Mutating a nanobody against a Thiomicrospira Hpt domain

The target is an Hpt domain-containing protein from Thiomicrospira: MSQILDYDNLNMLKDVIGDDLKAILKSFNEITPQLIGQLAQAINQQNAPEVRHHAHTLKGSAANVGAIELPALCYELENMGQAGELKGAEAIFSQIQTSYANLASAVNDYINTEL

The starting binder is a nanobody, numbered sequentially along its chain: QVQLVESGGGLVQAGGSLRLSCAASGRIDSTYVIGWFRQAPGKERDIVAAIAWGSDRTYYADSVKGRFTISRDNAKNTVYLQMNSLKPEDTAVYYCNAVRVLRNGLSGENSWGQGTQVTVSS

Predicted starting complex, target first:
Amino acid sequence: MSQILDYDNLNMLKDVIGDDLKAILKSFNEITPQLIGQLAQAINQQNAPEVRHHAHTLKGSAANVGAIELPALCYELENMGQAGELKGAEAIFSQIQTSYANLASAVNDYINTEL
Amino acid sequence: QVQLVESGGGLVQAGGSLRLSCAASGRIDSTYVIGWFRQAPGKERDIVAAIAWGSDRTYYADSVKGRFTISRDNAKNTVYLQMNSLKPEDTAVYYCNAVRVLRNGLSGENSWGQGTQVTVSS
């Protein structure tokens, strides 16, 4: 199974930015449900520009914390939003929700064991 | 958005040295971490070294500690990787990466260069 988190990247960040990493990871888990909610709303409204925008934001945030799977899923939605074609967006969004649930757990575990 | 251009790769004999450059276009501030990654054929992309733009903090992978040195030149918006005592296993495409680390957990920039080939012959 592919990794949820890039632990080499997180360990690099721990060394380079120090104590700030814990706060950043906690903020990621606190804020990301709101970002996911905004993405869900954009899909429900069939608002392709907003889907692109929110998918782009979630992609970047997830990449910054070392997520592997979630940014790829966000990239798919971002491309759909860019193209103005949202057929299938709900299926990808469902995968995003599952991926974030797994990611949030892995992030909490990393905080508790390494920070 | 920051754009990154790598240079300085090439062919070198084992034991030799190379200096890679990563020139950034656009504004880099203290919220950025600049890193070098490498990818050998058939392998995943691995972190090599990283430096915080706003401090002296650095990171080195165990496989390169003592041989590679990362540095920055703020005036030129450039990060360097000095690679000494090169080994055949250092052969890879080397990529520069810029990550914007935001305190509030919001999305930051994550930019990659196109890569520069380093080949170390025995």

All structures and binding outcomes here are computed predictions rather than measurements.

1. The first mutant carries N104R and G105L in the binder's CDR3, and predicted binding is improved. R104 only grazes the target near S27, as the asparagine did, and L105 makes only light contact with target I24. The gains lie nearby: binder V101 now rests against target I17, and binder L106 against target I24 and N64. Replacing a flexible glycine may help settle the loop, although the two mutations cannot be separated. This becomes the best design so far.

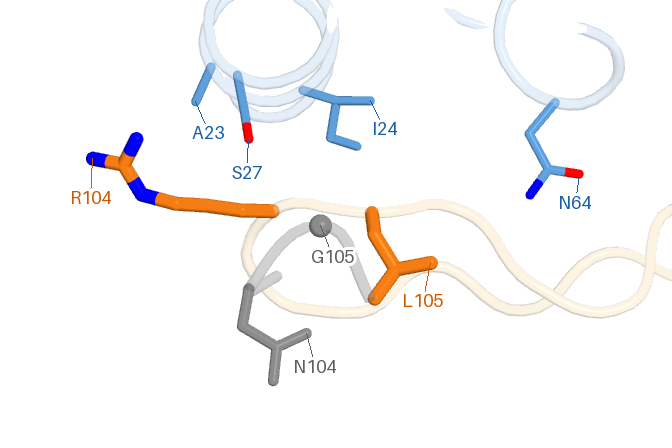
G105L and N104R near target A23, I24, S27 and N64, with the old binder overlaid on the new pose (old side chains gray, new ones orange, target residues blue). Only one of the repeated predictions is pictured each time, with dashes for its possible hydrogen bonds; the description keeps to bonds found in a majority of the models.

2. Adding I51M in CDR2 with V99R, V101I and S107D in CDR3 improves predicted binding. V99 had no stable contact, whereas R99 hydrogen-bonds to target N9 and the backbone of target N64. I101 trades target I17 for L13, I24 and N64, and its extra carbon plausibly suits this largely hydrophobic patch. M51 and D107 make little or no contact. The binder also repositions, bringing its V33 against target L13, so credit is hard to assign. All four mutations are carried forward.

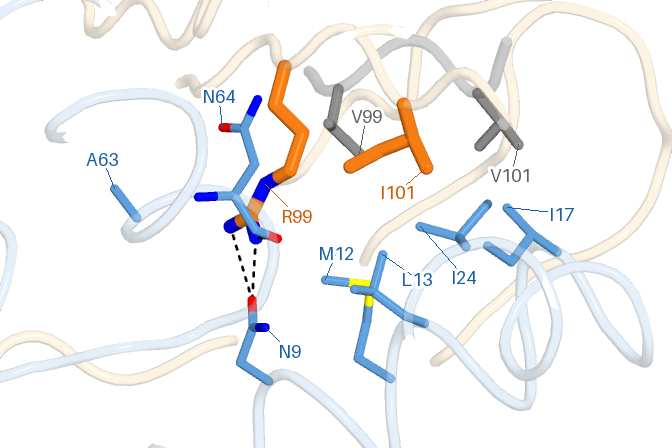
V101I and V99R among target N9, L13, I17, I24 and N64.

3. With R57I in CDR2 and R99T, R103T and E109Q in CDR3, predicted binding is greatly reduced. No reliable complex emerges, so only the old contacts offer clues. Binder R57 hydrogen-bonded to the backbone of target D15 and V16, which isoleucine's side chain cannot do, and threonine is probably too short to reproduce R99's bond to target N9. Either loss could matter, and the mutant is dropped.

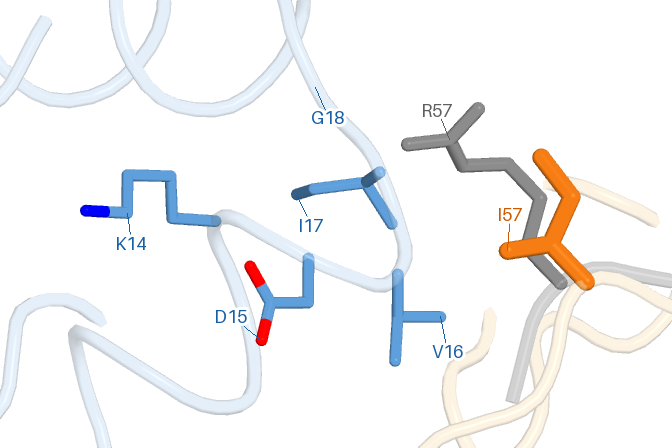
R57I beside target D15, V16, I17 and G18.

4. The next mutant pairs Y59F in CDR2 with R99N in CDR3. Predicted binding is improved. F59 lies against target M12 and D15 just as tyrosine did, so the ring appears to matter more than the hydroxyl. N99 gives up target N9 but keeps the hydrogen bond to the N64 backbone, which a compact amide can evidently supply. Binder I47, in the framework, gains contact with target D8, and binder N110 with target A63. This is the new best design so far.

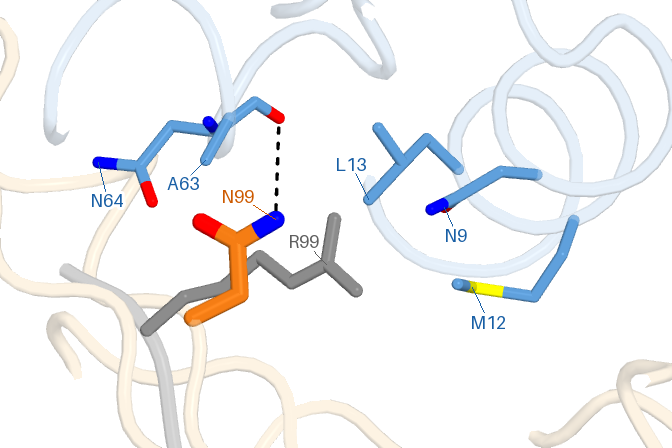
R99N with target N9, M12, L13, A63 and N64.

5. T58W and F59L in CDR2, together with L102V and N110I in CDR3, sharply reduce predicted binding. L59 still reaches target M12 and D15, but W58 finds no lasting partner. The shorter V102 loses leucine's contacts with target I17 and D20, and I110 cannot make asparagine's hydrogen bond to target N64. The binder sits differently, and its R57 and N99 lose their bonds to the backbone of target D15 and N64. These losses probably add up, and none of the mutations is kept.

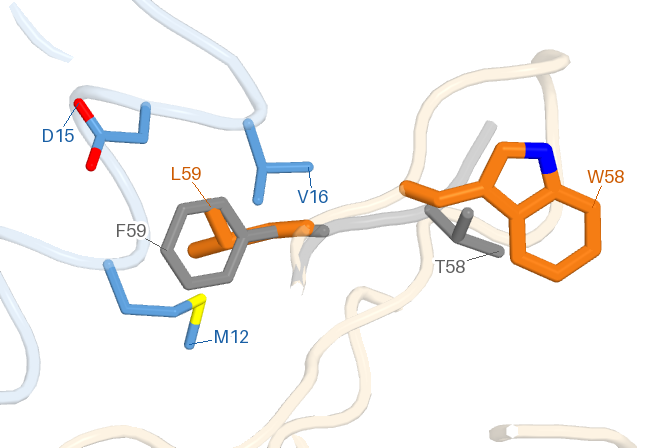
F59L and T58W near target M12, D15 and V16, with the old binder overlaid on the new pose.

6. Predicted binding is reduced when T58N in CDR2 accompanies R104V in CDR3. Position 58 skims target V16 either way. R104 lay along target I24, whereas V104 sits against target S61 and N64. Binder L102 and L106 lose target I17 and I31, though binder I101 and L105 pick those up. The loop seems to rearrange unfavorably, but the contacts give no clear cause. The best design so far stands.

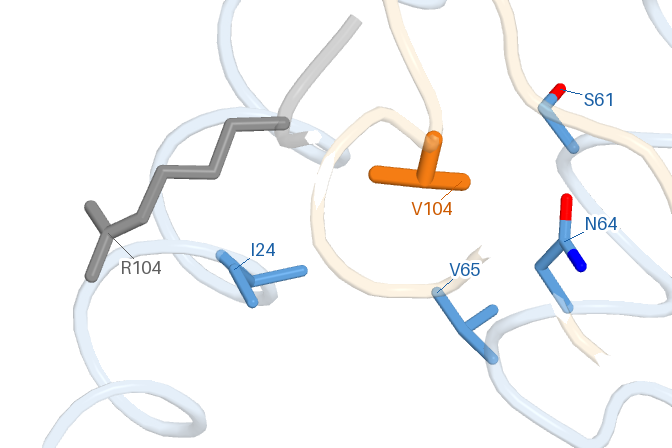
R104V with target I24, S61, N64 and V65, with the old binder overlaid on the new pose.

7. Here R57G in CDR2 joins R100I, R104M and G108I in CDR3, and predicted binding is strongly reduced. The complex cannot be modelled with confidence. Glycine removes the side chain with which binder R57 held target D15 and V16. Binder G108 lay close to target G60, S61 and N64, where a branched isoleucine may not fit. Both explanations are tentative, and the mutant is discarded.

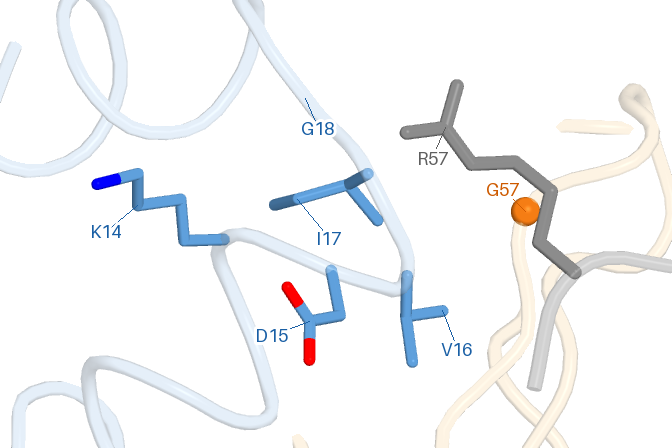
R57G beside target D15, V16, I17 and G18.

8. F59Y in CDR2 and L106A in CDR3 leave predicted binding essentially unchanged. Tyrosine keeps phenylalanine's contacts with target M12 and D15, suggesting that either ring serves. A106 loses leucine's contact with target I31 and merely brushes T57 and S61, so that contact appears dispensable here. Mutant 4 remains the best design so far.

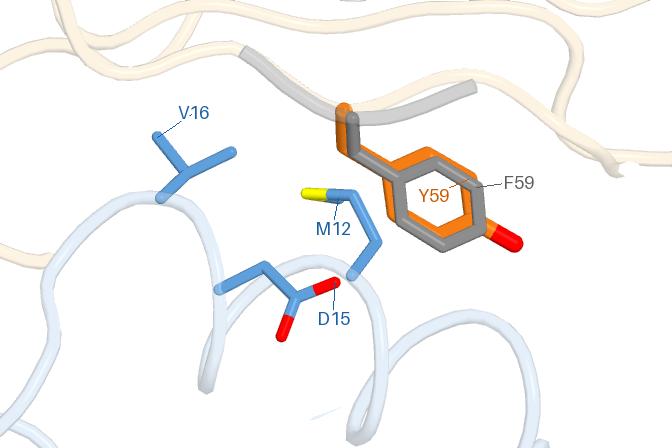
F59Y against target M12, D15 and V16.

9. Combining S55G and F59Y in CDR2 with R103G in CDR3 gives improved predicted binding. Positions 55 and 103 have no persistent target contact before or after, and the ring at 59 keeps its partners. Elsewhere, binder I101 gains target I17, and binder L105 gains target S61 and takes over I31 from binder L106. Binder R57 loses its backbone hydrogen bonds, so those are apparently not essential. The glycines may let the loops seat their hydrophobic side chains better. All three mutations enter the best design so far.

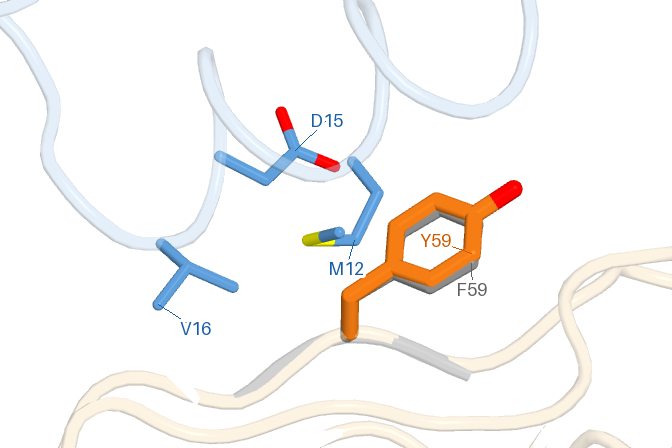
F59Y with target M12, D15 and V16.

10. A mutant with R57K in CDR2 and N99D, L105I and E109P in CDR3 shows greatly reduced predicted binding. The substitutions are mostly conservative, yet no dependable pose results. Aspartate lacks the amide donor with which binder N99 probably bonds to the target N64 backbone. Isoleucine branches earlier than binder L105 and may fit target F28 and I31 less well, while proline constrains the loop. The cause is unresolved, and nothing is retained.

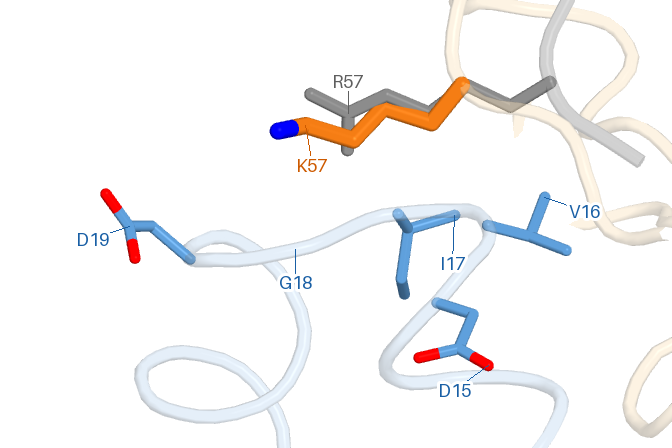
R57K near target D15, V16, I17 and D19.

11. A52S in CDR2 plus L102F in CDR3 reduces predicted binding. Position 52 stays in faint contact with target V16. F102 keeps target I17 and D20 and adds I24, but binder I101 loses target L13, and binder L105 loses target F28 and S61. The larger ring may gain its own contact by displacing its neighbors. The best design so far is still mutant 9.

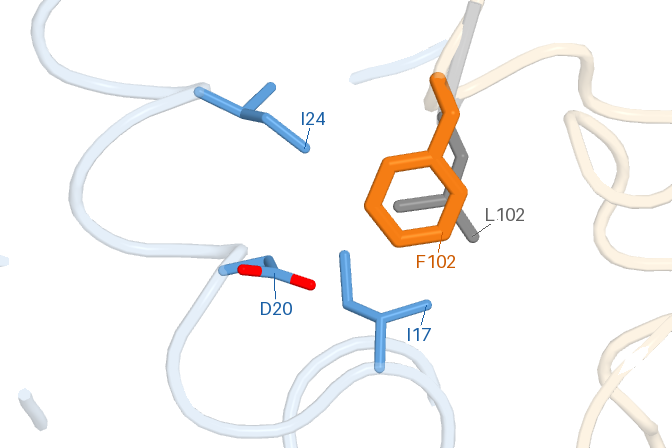
L102F against target I17, D20 and I24.

12. With R57A in CDR2 and G108P in CDR3, predicted binding is much reduced. A57 still meets target V16, and P108 presses against target T57 and G60, where glycine made at most light contact. The binder moves: its V33 leaves target M12 and L13, and its N99 loses the bond to the target N64 backbone, despite forming another to that residue. Proline may wedge the binder out of place, though the lost arginine could also contribute. Neither mutation is kept.

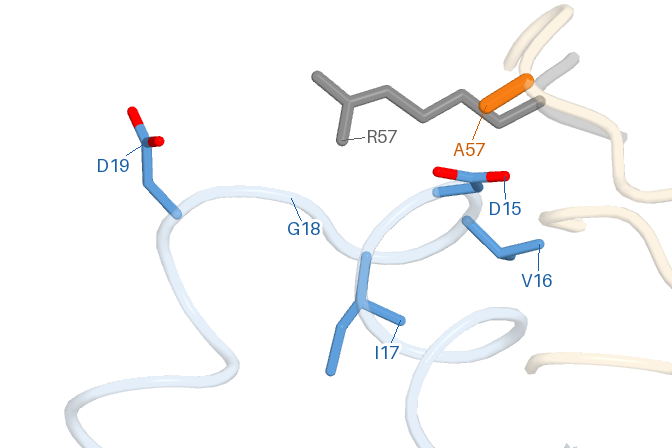
R57A near target D15, V16, I17 and D19.

13. Three CDR3 mutations, N99R, I101V and L105G, restore earlier residues. Predicted binding is greatly reduced. R99 regains its hydrogen bond to target N9, but V101 loses target L13, I17 and I24, and G105 loses target F28, I31 and S61. Since arginine at 99 featured in an earlier improvement, the lost hydrophobic contact is the likelier cause. The mutant is set aside.

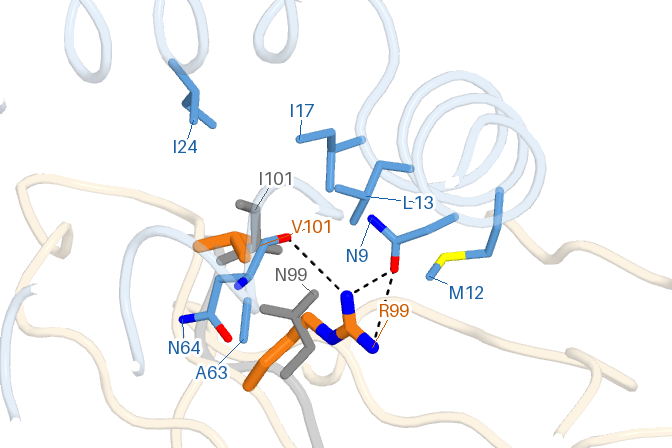
I101V and N99R among target N9, L13, I17, I24 and N64.

14. Predicted binding is heavily reduced by N99V, E109A and N110G, all in CDR3. Position 109 had little contact to lose, but both binder asparagines hydrogen-bonded to target N64, and neither replacement does. The binder changes position, and its V33 and I101 lose target L13. The polar bonds may therefore help align the hydrophobic contacts. Mutant 9 stays the best design so far.

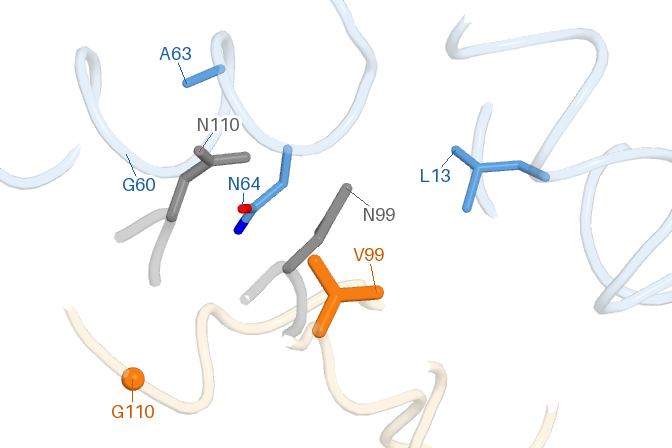
N99V and N110G near target L13, G60, A63 and N64.

15. The CDR3 pair R100I and L106I leaves predicted binding greatly reduced. Position 100 is only marginally in touch with target N64 either way, and I106 loosens leucine's contact with target T57. These small differences do not explain so large a drop, especially as alanine was tolerated at 106. Both mutations are dropped.

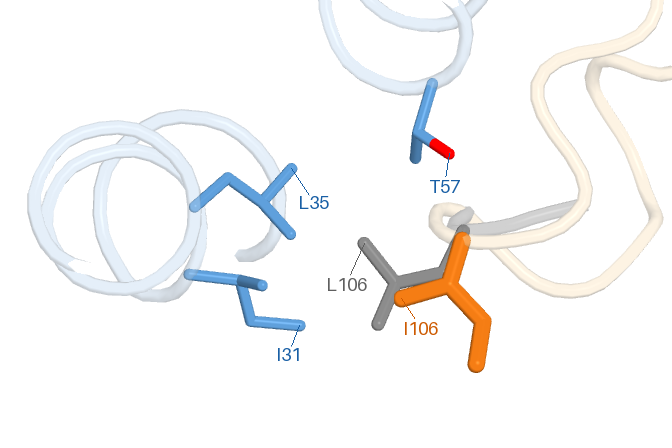
L106I near target I31, L35 and T57.

16. This mutant has Y59Q in CDR2 and L105T in CDR3, and predicted binding is sharply reduced. Q59 hydrogen-bonds to the backbone of target D15 but loses M12. T105 hydrogen-bonds to target S27 and keeps I31, but loses F28 and S61. Binder N110 also loses its bond to target N64. The new polar bonds seem a poor exchange for covering hydrophobic surface, and the mutant is not kept.

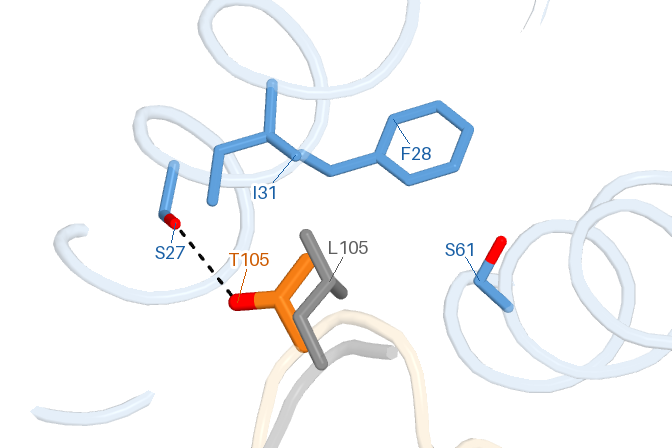
L105T with target S27, F28, I31 and S61.

The best design overall is mutant 9, with greatly improved predicted binding over the start and a confidently modelled interface. It carries I51M, S55G, V99N, V101I, R103G, N104R, G105L and S107D: QVQLVESGGGLVQAGGSLRLSCAASGRIDSTYVIGWFRQAPGKERDIVAAMAWGGDRTYYADSVKGRFTISRDNAKNTVYLQMNSLKPEDTAVYYCNANRILGRLLDGENSWGQGTQVTVSS

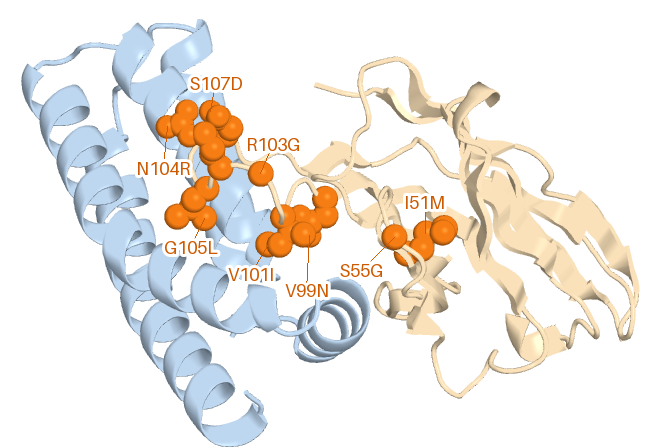
The final complex, with the target pale blue, the binder pale orange and side chains that differ from the start as orange spheres.

The predictions favor a binder that covers the hydrophobic face of the target's helices. Binder V33, I47, A50 and an aromatic ring at 59 surround target M12, with V33 also reaching L13 and V16. In CDR3, the favored side chains are aliphatic: isoleucine at 101 for target L13, I17 and I24, leucine at 102 for target I17 and D20, and leucine at 105 for target F28 and I31. Target N64 appears to want hydrogen-bond partners, best supplied here by asparagines at binder 99 and 110. Binder R57, against target V16, is worth keeping, since every mutant lacking it fares much worse, though always alongside other mutations.

The predictions discourage shrinking the side chains at binder 101, 102 and 105, enlarging 102 to a ring, crowding G108, replacing R100 with isoleucine, or trading hydrophobic contact at 59 and 105 for hydrogen bonds. Because every mutant combines mutations, each of these preferences remains an inference.